A nanobody against nicotinate-nucleotide adenylyltransferase

The starting design was a nanobody modelled against the β-strands of a Flavobacteriaceae protein annotated as nicotinate-nucleotide adenylyltransferase.

Target sequence: MKNYLKVFLLIGLTNLTIAQNDIAHLALPNPLVYNNSETILNSEYLTTVTNKEFPVNVQNLQNAVANYNIKTSDVYLSKIDSDYIVKFKQANNFITASYDKDGQLLTCQENYKSIKLPYVLSSKLIKEYPNWGIKKVDCEIQYTKDKQHSEIIYRVLINNKNKSKRIALTL

Starting nanobody: QWQLVESGGGLVQAGGSLRLSCTASGFTVSTAGTGWYRQTAGNEREWVAFIETDGSIDYADSVKGRFTISRDNAKNTVYLQMNSLKPEDTAVYYCAAEPYFYTGASWGQGTPVTVSS

Structure prediction before any mutation:
Amino acid sequence: MKNYLKVFLLIGLTNLTIAQNDIAHLALPNPLVYNNSETILNSEYLTTVTNKEFPVNVQNLQNAVANYNIKTSDVYLSKIDSDYIVKFKQANNFITASYDKDGQLLTCQENYKSIKLPYVLSSKLIKEYPNWGIKKVDCEIQYTKDKQHSEIIYRVLINNKNKSKRIALTL
Amino acid sequence: QWQLVESGGGLVQAGGSLRLSCTASGFTVSTAGTGWYRQTAGNEREWVAFIETDGSIDYADSVKGRFTISRDNAKNTVYLQMNSLKPEDTAVYYCAAEPYFYTGASWGQGTPVTVSS
């Protein structure tokens, strides 16, 4: 059974500065460093998860995950077969990414707030919960390289007068 | 295996207060969104309050200003402080955890609360 060394990195990217005090490192990497001559190792992730309907700041965070080179990290240990856990944050949006020692993205767990609910799901809500209003829509995405897919869950808060429900919806 | 145990329910007069506790085992409460729901006989469970992994808190409109949810990571426990209780708050209160990327929830057994006039 392999020994796993889990390394946690916190990286803030783009022009937004996010100060977080619950994780080991906050970094504001220069985007040009990540645009170095190396081919983007994780372009498959982008083709799987990118959605033009997402806000630009969400798309920027996903791009940061795909362009991140774990081999440039201060905690990188090339001689140890380990996974690297990196947390990317921007405001109230975050992605927890896992990379292998070669820089391949293994998994992502993503959480976004105030996301537009797709019409197919809002139509389903109207049928199932007539006269209820949508108050909040958050989105969770899980990417797994080995399964070659991503799954998306919308967590929706609905209300009707004095009653409230939290509902998980998938496409 | 994830387990949630509620406690602190009981009988209380209108205008009174109760504090419910939800203690988790098998996971750390800061790694899953955790909240409170309530159910009266013959009705669907309704949401009451929720604290997300990042500490964001939301309340149902019917309890805003009267109920307070909090999390104590050292005790692996989520609390619901219920003040200014009304007879319509009478229900079985359930704690639920919503793990990352899971459409279901892990539920506790429920703790009954009765608010008498």

Numbering runs sequentially along each chain and follows no antibody scheme. Every structure and binding outcome here was computed, and none was measured.

The nanobody's third binding loop, CDR3, was held by hydrogen bonds from its backbone to target E140 and R155. Its Y100, F101 and T103 rested on a patch that included target Q109, I141, I153 and A168, while its E98 formed salt bridges with target R155 and R166. From CDR2, E52 and D54 paired with target K113, D58 with K136, and F50 lay against R166. The framework took part too: W47 covered target L157 and S164 through R166, while E44 and D61 paired with target K165 and K135.

Each candidate was made from, and compared with, the best design so far, which we will call the template.

1. We begin with E98->Y + Y100->R + F101->Y. E98 had paired with the target arginines, Y100 had leaned on target Q109, and F101 had covered the patch around target I141 and I153. Predicted affinity fell, and no reliable bound pose emerged. Losing an acid and adding a base near positive target residues may have hurt, but the substitutions could not be judged separately.

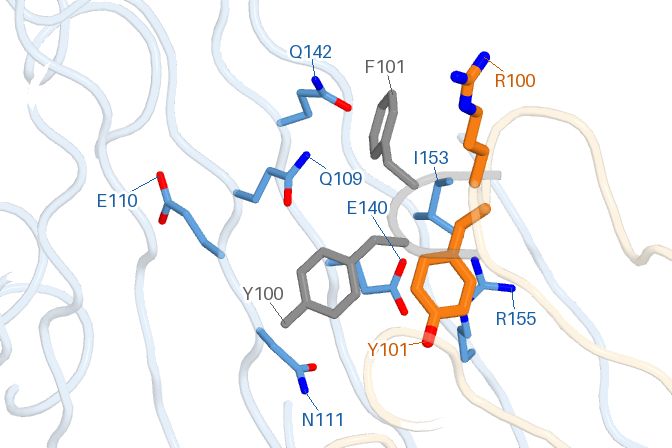
F101->Y and Y100->R overlaid on the template's pose, with old side chains gray, new ones orange, and target residues including Q109, E140 and R155 blue. Throughout, dashed lines are the polar contacts of just the one model drawn; the discussion ignores those that don't recur across predictions.

2. T103->I enlarged a side chain that sat against target I153 and A168. The calculation disfavored it and could not place the nanobody with confidence. A hydrophobic residue would seem to suit those neighbours, so isoleucine may simply have been too large.

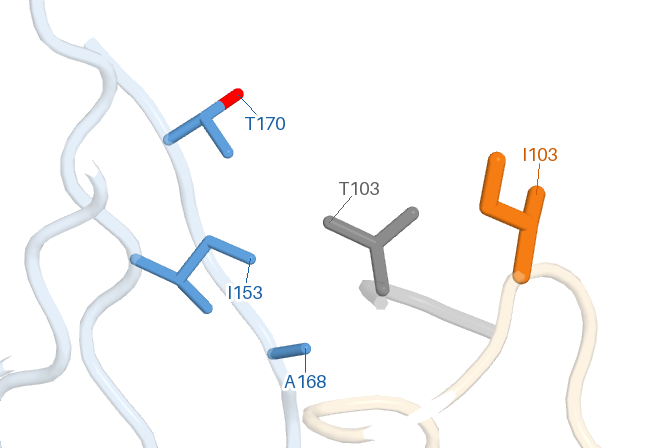
T103->I overlaid on the template's pose beside target I153, A168 and T170.

3. F101->S removed the ring that lay across target I141, Q142 and E151 through I153. Computed binding went down, leaving the pose uncertain. Serine could in principle keep the backbone hydrogen bond to target E140, which suggested that the ring's packing was what mattered.

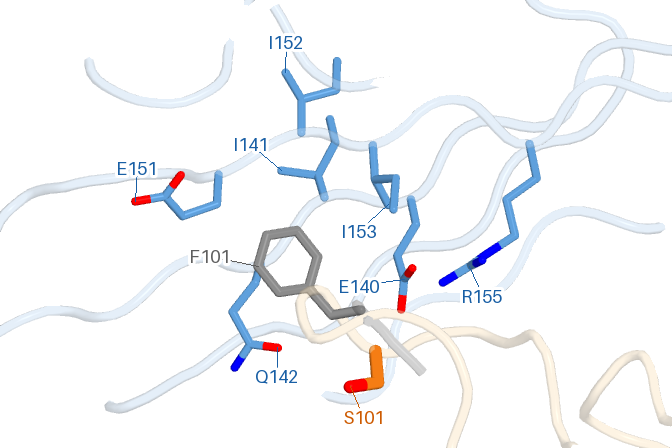
F101->S among target E140, I141, Q142 and I153.

4. Y100->S + F101->S + T103->L changed the residues facing target Q109, the I141 patch, and I153 with A168, respectively. This was predicted to diminish binding, and there was no dependable complex to inspect. F101->S had been unfavorable alone, so the result said little about its companions.

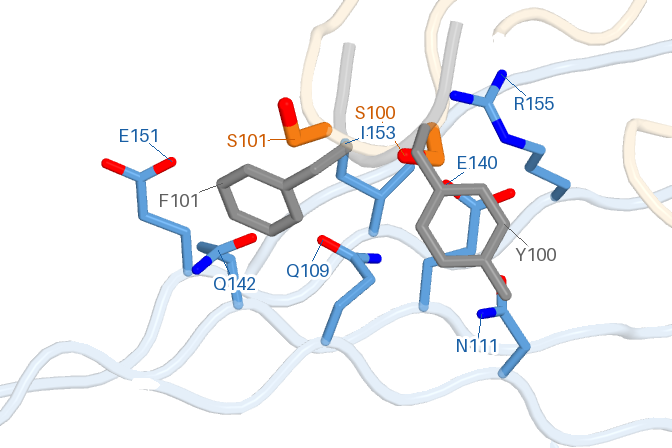
F101->S and Y100->S near target Q109, E140, Q142 and I153.

5. D54->G + S56->A + F101->G trimmed side chains in two loops. D54 had paired with target K113, S56 had grazed that lysine, and F101 had covered the I141 patch. Predicted affinity fell, with no convincing placement of the nanobody. The missing charge, the missing ring or the flexibility of glycine could each have contributed.

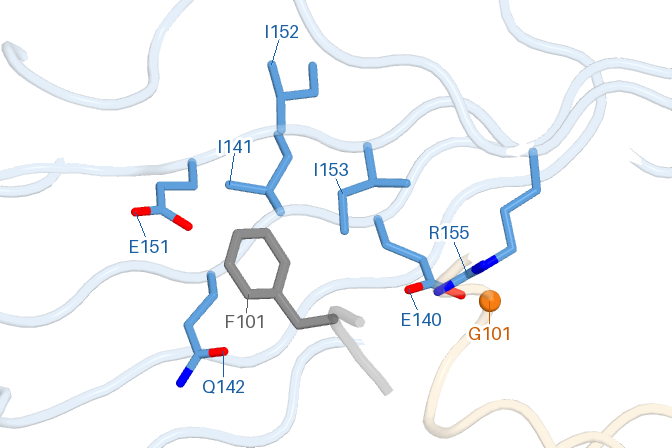
F101->G overlaid on the template's pose near target I141, Q142 and I153.

6. Still on the starting design, Y100->S + Y102->W + T103->V reworked CDR3. Y100 had rested on target Q109, the backbone of Y102 had bonded to target R155, and T103 had met target I153 and A168. Computed binding went up sharply, and this candidate became the template. S100 only brushed target E140 and R155, while W102 and V103 kept their predecessors' contacts. Binder F101 gained target Q109 and left E151 and I152, and binder D61 lost its salt bridge. Perhaps the small serine let F101 settle differently, while valine offered threonine's shape without a hydroxyl against nonpolar neighbours. No single substitution could be given the credit.

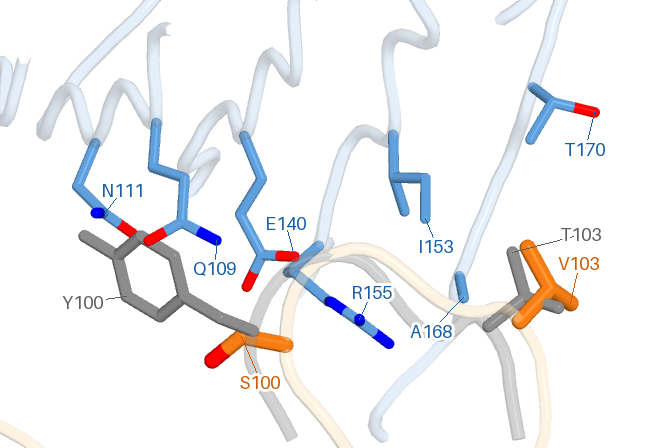
Y100->S and T103->V with target Q109, E140, I153, R155 and A168.

7. E98->K reversed the charge of a residue that, in the new template, paired with target R166. Predicted affinity fell steeply, and the model settled on no trustworthy pose. The likely cause was a lost salt bridge, compounded by repulsion between the lysine and the target arginines.

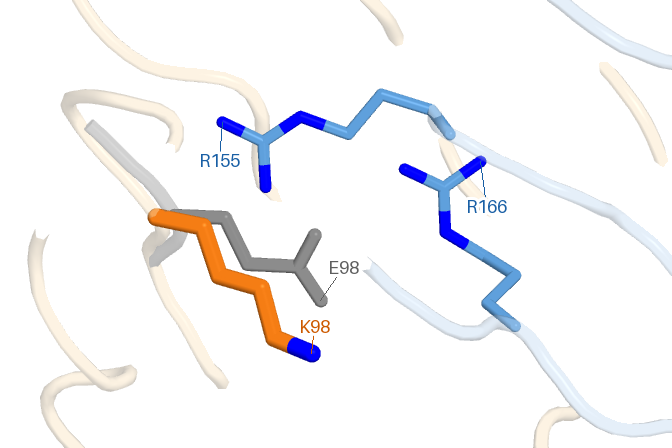
E98->K overlaid on the template's pose beside target R155 and R166.

8. W102->S took a large ring from a residue whose backbone bonded to target R155. The substitution was predicted to boost binding and was carried forward. S102 made the same hydrogen bond, so the ring appeared dispensable, although the contacts did not explain why serine did better.

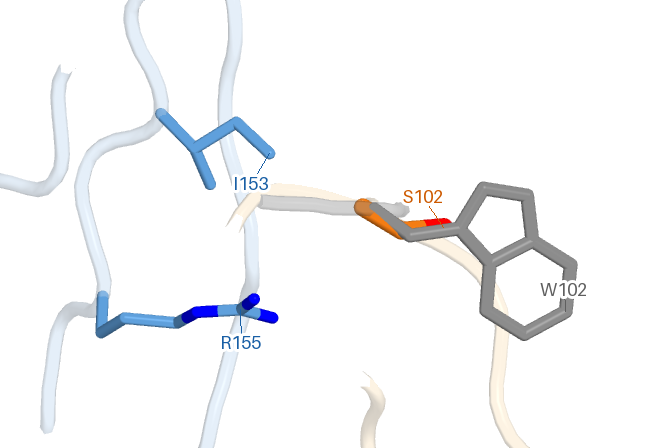
W102->S beside target I153 and R155.

9. F101->L put an aliphatic side chain where the ring now spanned target Q109, E140, I141 and Q142. Computed binding went down. Leucine kept the backbone hydrogen bond and most of the packing but no longer reached Q109. Binder V103 also lost target I153, and binder D61 lost a hydrogen bond to target N159. Hydrophobicity alone seemed insufficient here, and the reach of a flat ring probably helped.

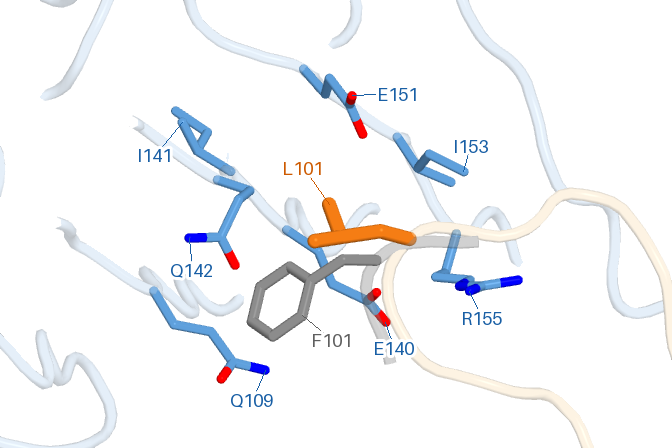
F101->L among target Q109, E140, I141 and Q142.

10. Next came F50->M + E52->V + F101->R. F50 had lain against target R166, E52 had paired with that arginine while sitting close to target D138, and F101 had covered its usual patch. The calculation strongly disfavored the combination and gave no credible pose. Removing aromatic packing in both loops was a plausible cause, though each substitution's share was unknown.

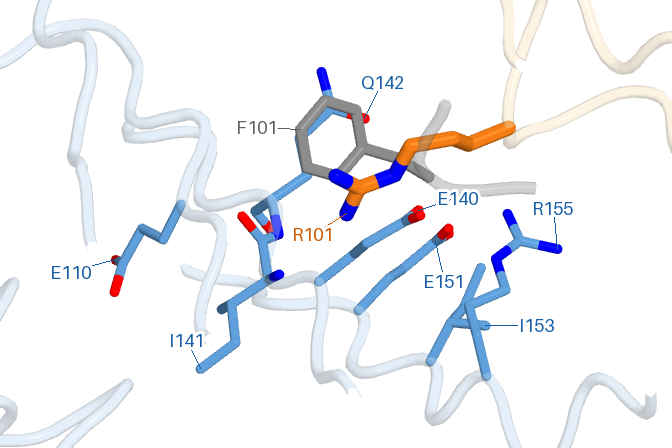
F101->R overlaid on the template's pose near target E140, I141, Q142 and R155.

11. S100->R + F101->W + V103->N altered a serine that skimmed target E140 and R155, the ring on the I141 patch, and the valine against target I153 and A168. Predicted affinity fell a long way. Yet R100 formed a hydrogen bond to target N111, and W101 kept the packing while adding a hydrogen bond to the backbone of I141. N103, however, made only glancing contacts, and binder E52 came near the like charge of target E140. The new hydrogen bonds may not have repaid the lost nonpolar packing, though the cause was not isolated.

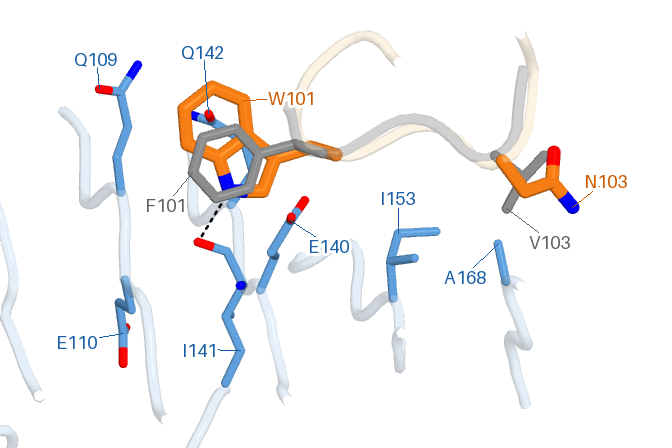
F101->W and V103->N with target Q109, I141, I153 and A168.

12. E52->W replaced an acid in mixed surroundings, attracted to target R166 but close to target D138. This was predicted to diminish binding. The tryptophan lay against target R155, and binder Y37 gained a hydrogen bond to R166, but binder D54, D58 and D61 lost their respective contacts with target K113, L157 and N159. The bulky ring probably made room for itself at its neighbours' expense.

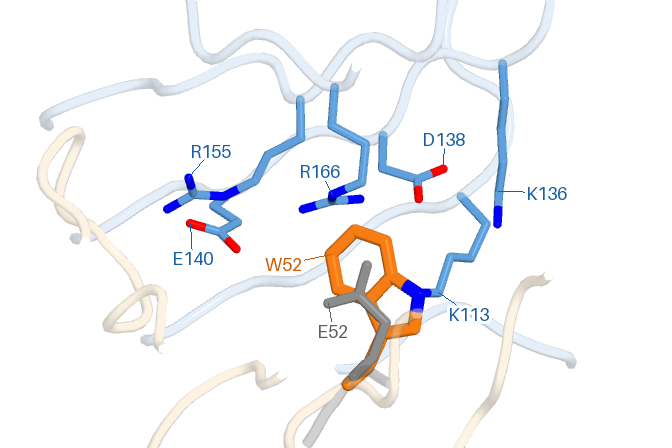
E52->W among target K113, D138, R155 and R166.

13. E52->H changed that same acid between target D138 and R166. Predicted affinity rose, and the candidate became the template. H52 touched target K113, K136, D138 and R166 only lightly. The gain came even though the salt bridge was gone, binder D58 now sat near D138, and binder D61 lost its bond to target N159. Histidine plausibly relieved the repulsion at position 52 without the bulk of tryptophan.

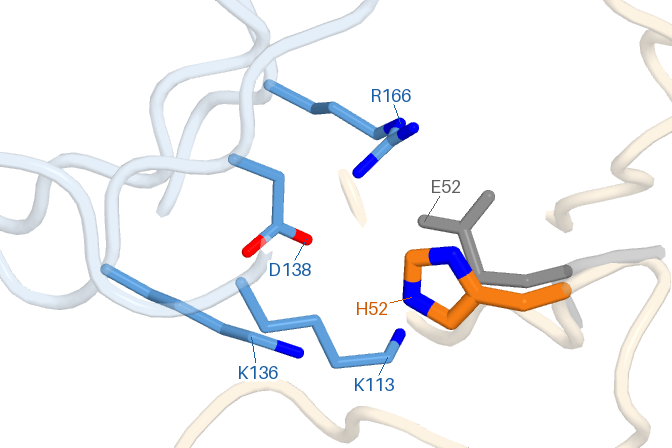
E52->H among target K113, K136, D138 and R166.

14. S56->E placed an acid where serine had hydrogen-bonded to target K113. Computed binding stayed about level, so the template kept S56. The glutamate lay along K113 and formed salt bridges with it and with target K136. The cost of desolvating and ordering a long, charged side chain may have cancelled that attraction.

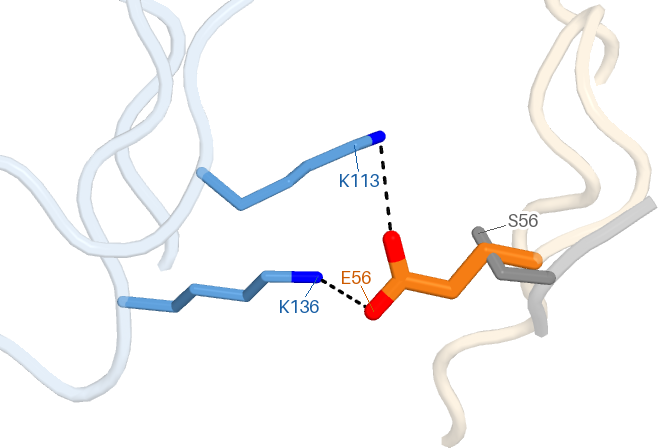
S56->E beside target K113 and K136.

15. F50->Y added a hydroxyl to the ring resting on target R166. Predicted affinity was essentially unchanged, and F50 stayed. Tyrosine preserved the packing and added a hydrogen bond to the arginine, which perhaps only replaced one that water could supply.

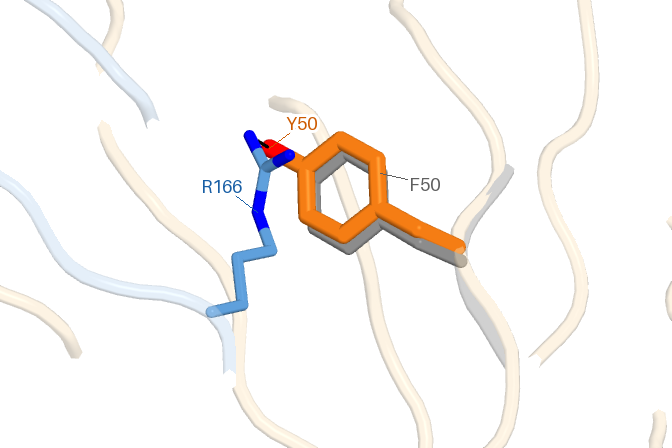
F50->Y beside target R166.

16. D58->Q + S100->R + S102->I involved both CDR2 and CDR3. D58 had paired with target K136 and touched L157, with D138 nearby. S100 had grazed target E140, and the backbone of S102 had bonded to target R155. Computed binding went down sharply, and the complex could not be modelled with confidence. Shifting the nanobody toward positive charge may have clashed with this basic surface, although added bulk in CDR3 was another possibility.

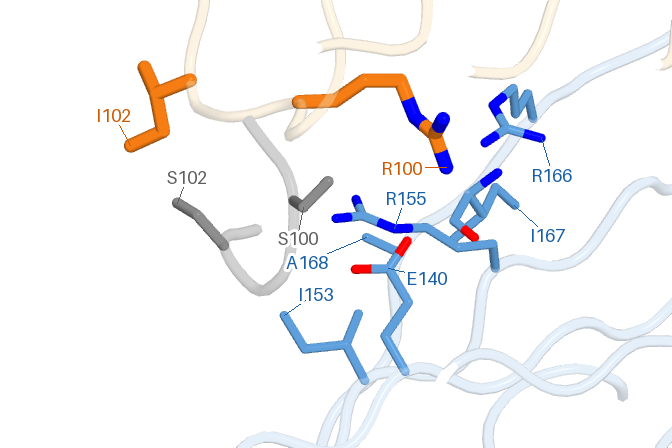
S102->I and S100->R overlaid on the template's pose near target E140, I153 and R155.

17. F50->Q + S56->D + D58->M changed the CDR2 residues that met target R166, K113, and K136 with L157, respectively. The candidate was heavily disfavored by the calculation, and its pose was unresolved. An acid at 56 apparently could not make up for losing both the ring at 50 and the acid at 58, and it may have carried a cost of its own.

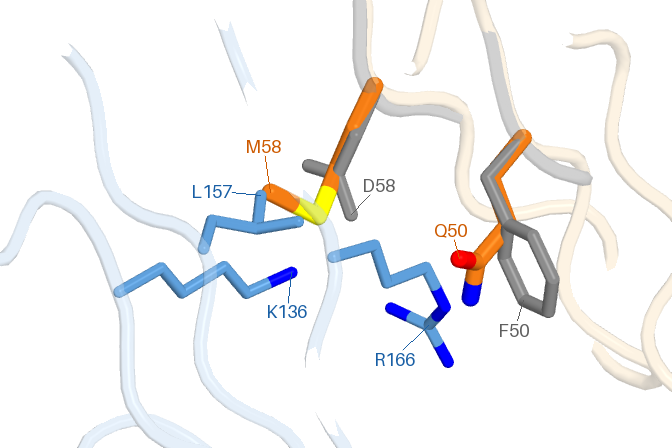
F50->Q and D58->M overlaid on the template's pose near target K136, L157 and R166.

18. E98->A removed the carboxylate that bridged target R155 and R166. Predicted affinity fell greatly, with no reliable bound arrangement. Alanine brought neither positive charge nor bulk, so this result, taken with the lysine candidate, suggested that the salt bridges themselves were needed.

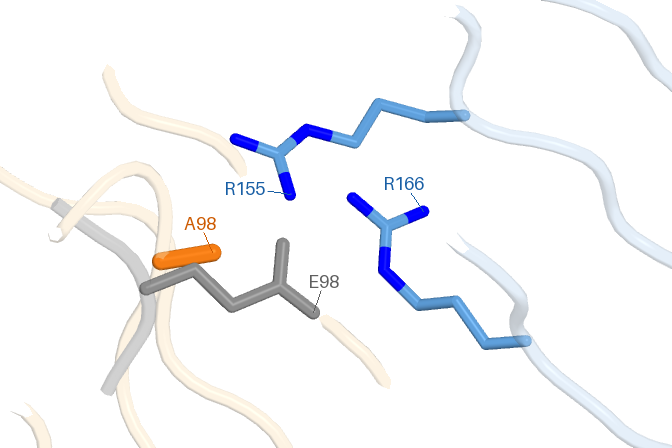
E98->A overlaid on the template's pose beside target R155 and R166.

The best design overall was candidate 13, which differed from the start by E52->H + Y100->S + Y102->S + T103->V. Its predicted affinity was far higher than the starting design's, and its interface was modelled with confidence.

Final nanobody: QWQLVESGGGLVQAGGSLRLSCTASGFTVSTAGTGWYRQTAGNEREWVAFIHTDGSIDYADSVKGRFTISRDNAKNTVYLQMNSLKPEDTAVYYCAAEPSFSVGASWGQGTPVTVSS

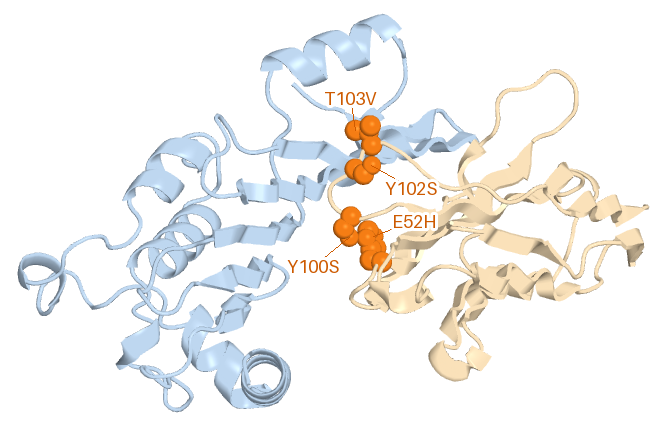
The whole final complex, with the target pale blue, the nanobody pale orange, and side chains that differ from the start as orange spheres.

So what did this target want from a binder? Most clearly, the predictions favored glutamate at binder position 98, facing target R155 and R166, and phenylalanine at 101, spread over target Q109 and E140 through Q142. Around them they favored small side chains. Serine sufficed at 102, where the backbone made the contact, while serine at 100 and valine at 103 were supported only as part of a combination.

In CDR2, the predictions favored histidine over glutamate or tryptophan at 52, near target D138. They accepted either phenylalanine or tyrosine at 50, and either serine or glutamate at 56. The best model also kept binder W47 against the target, with binder E44, D54, D58 and D61 paired to target lysines, although none of these was tested alone.

The things to avoid, by these calculations, were removing or reversing the charge at 98, giving up the ring at 101, and crowding 52 or 103. Every combination containing arginine at 100 was also disfavored. Extra hydrogen bonds and salt bridges did not by themselves raise predicted affinity, which seemed to depend more on side chains of the right size around the acid at 98 and the ring at 101.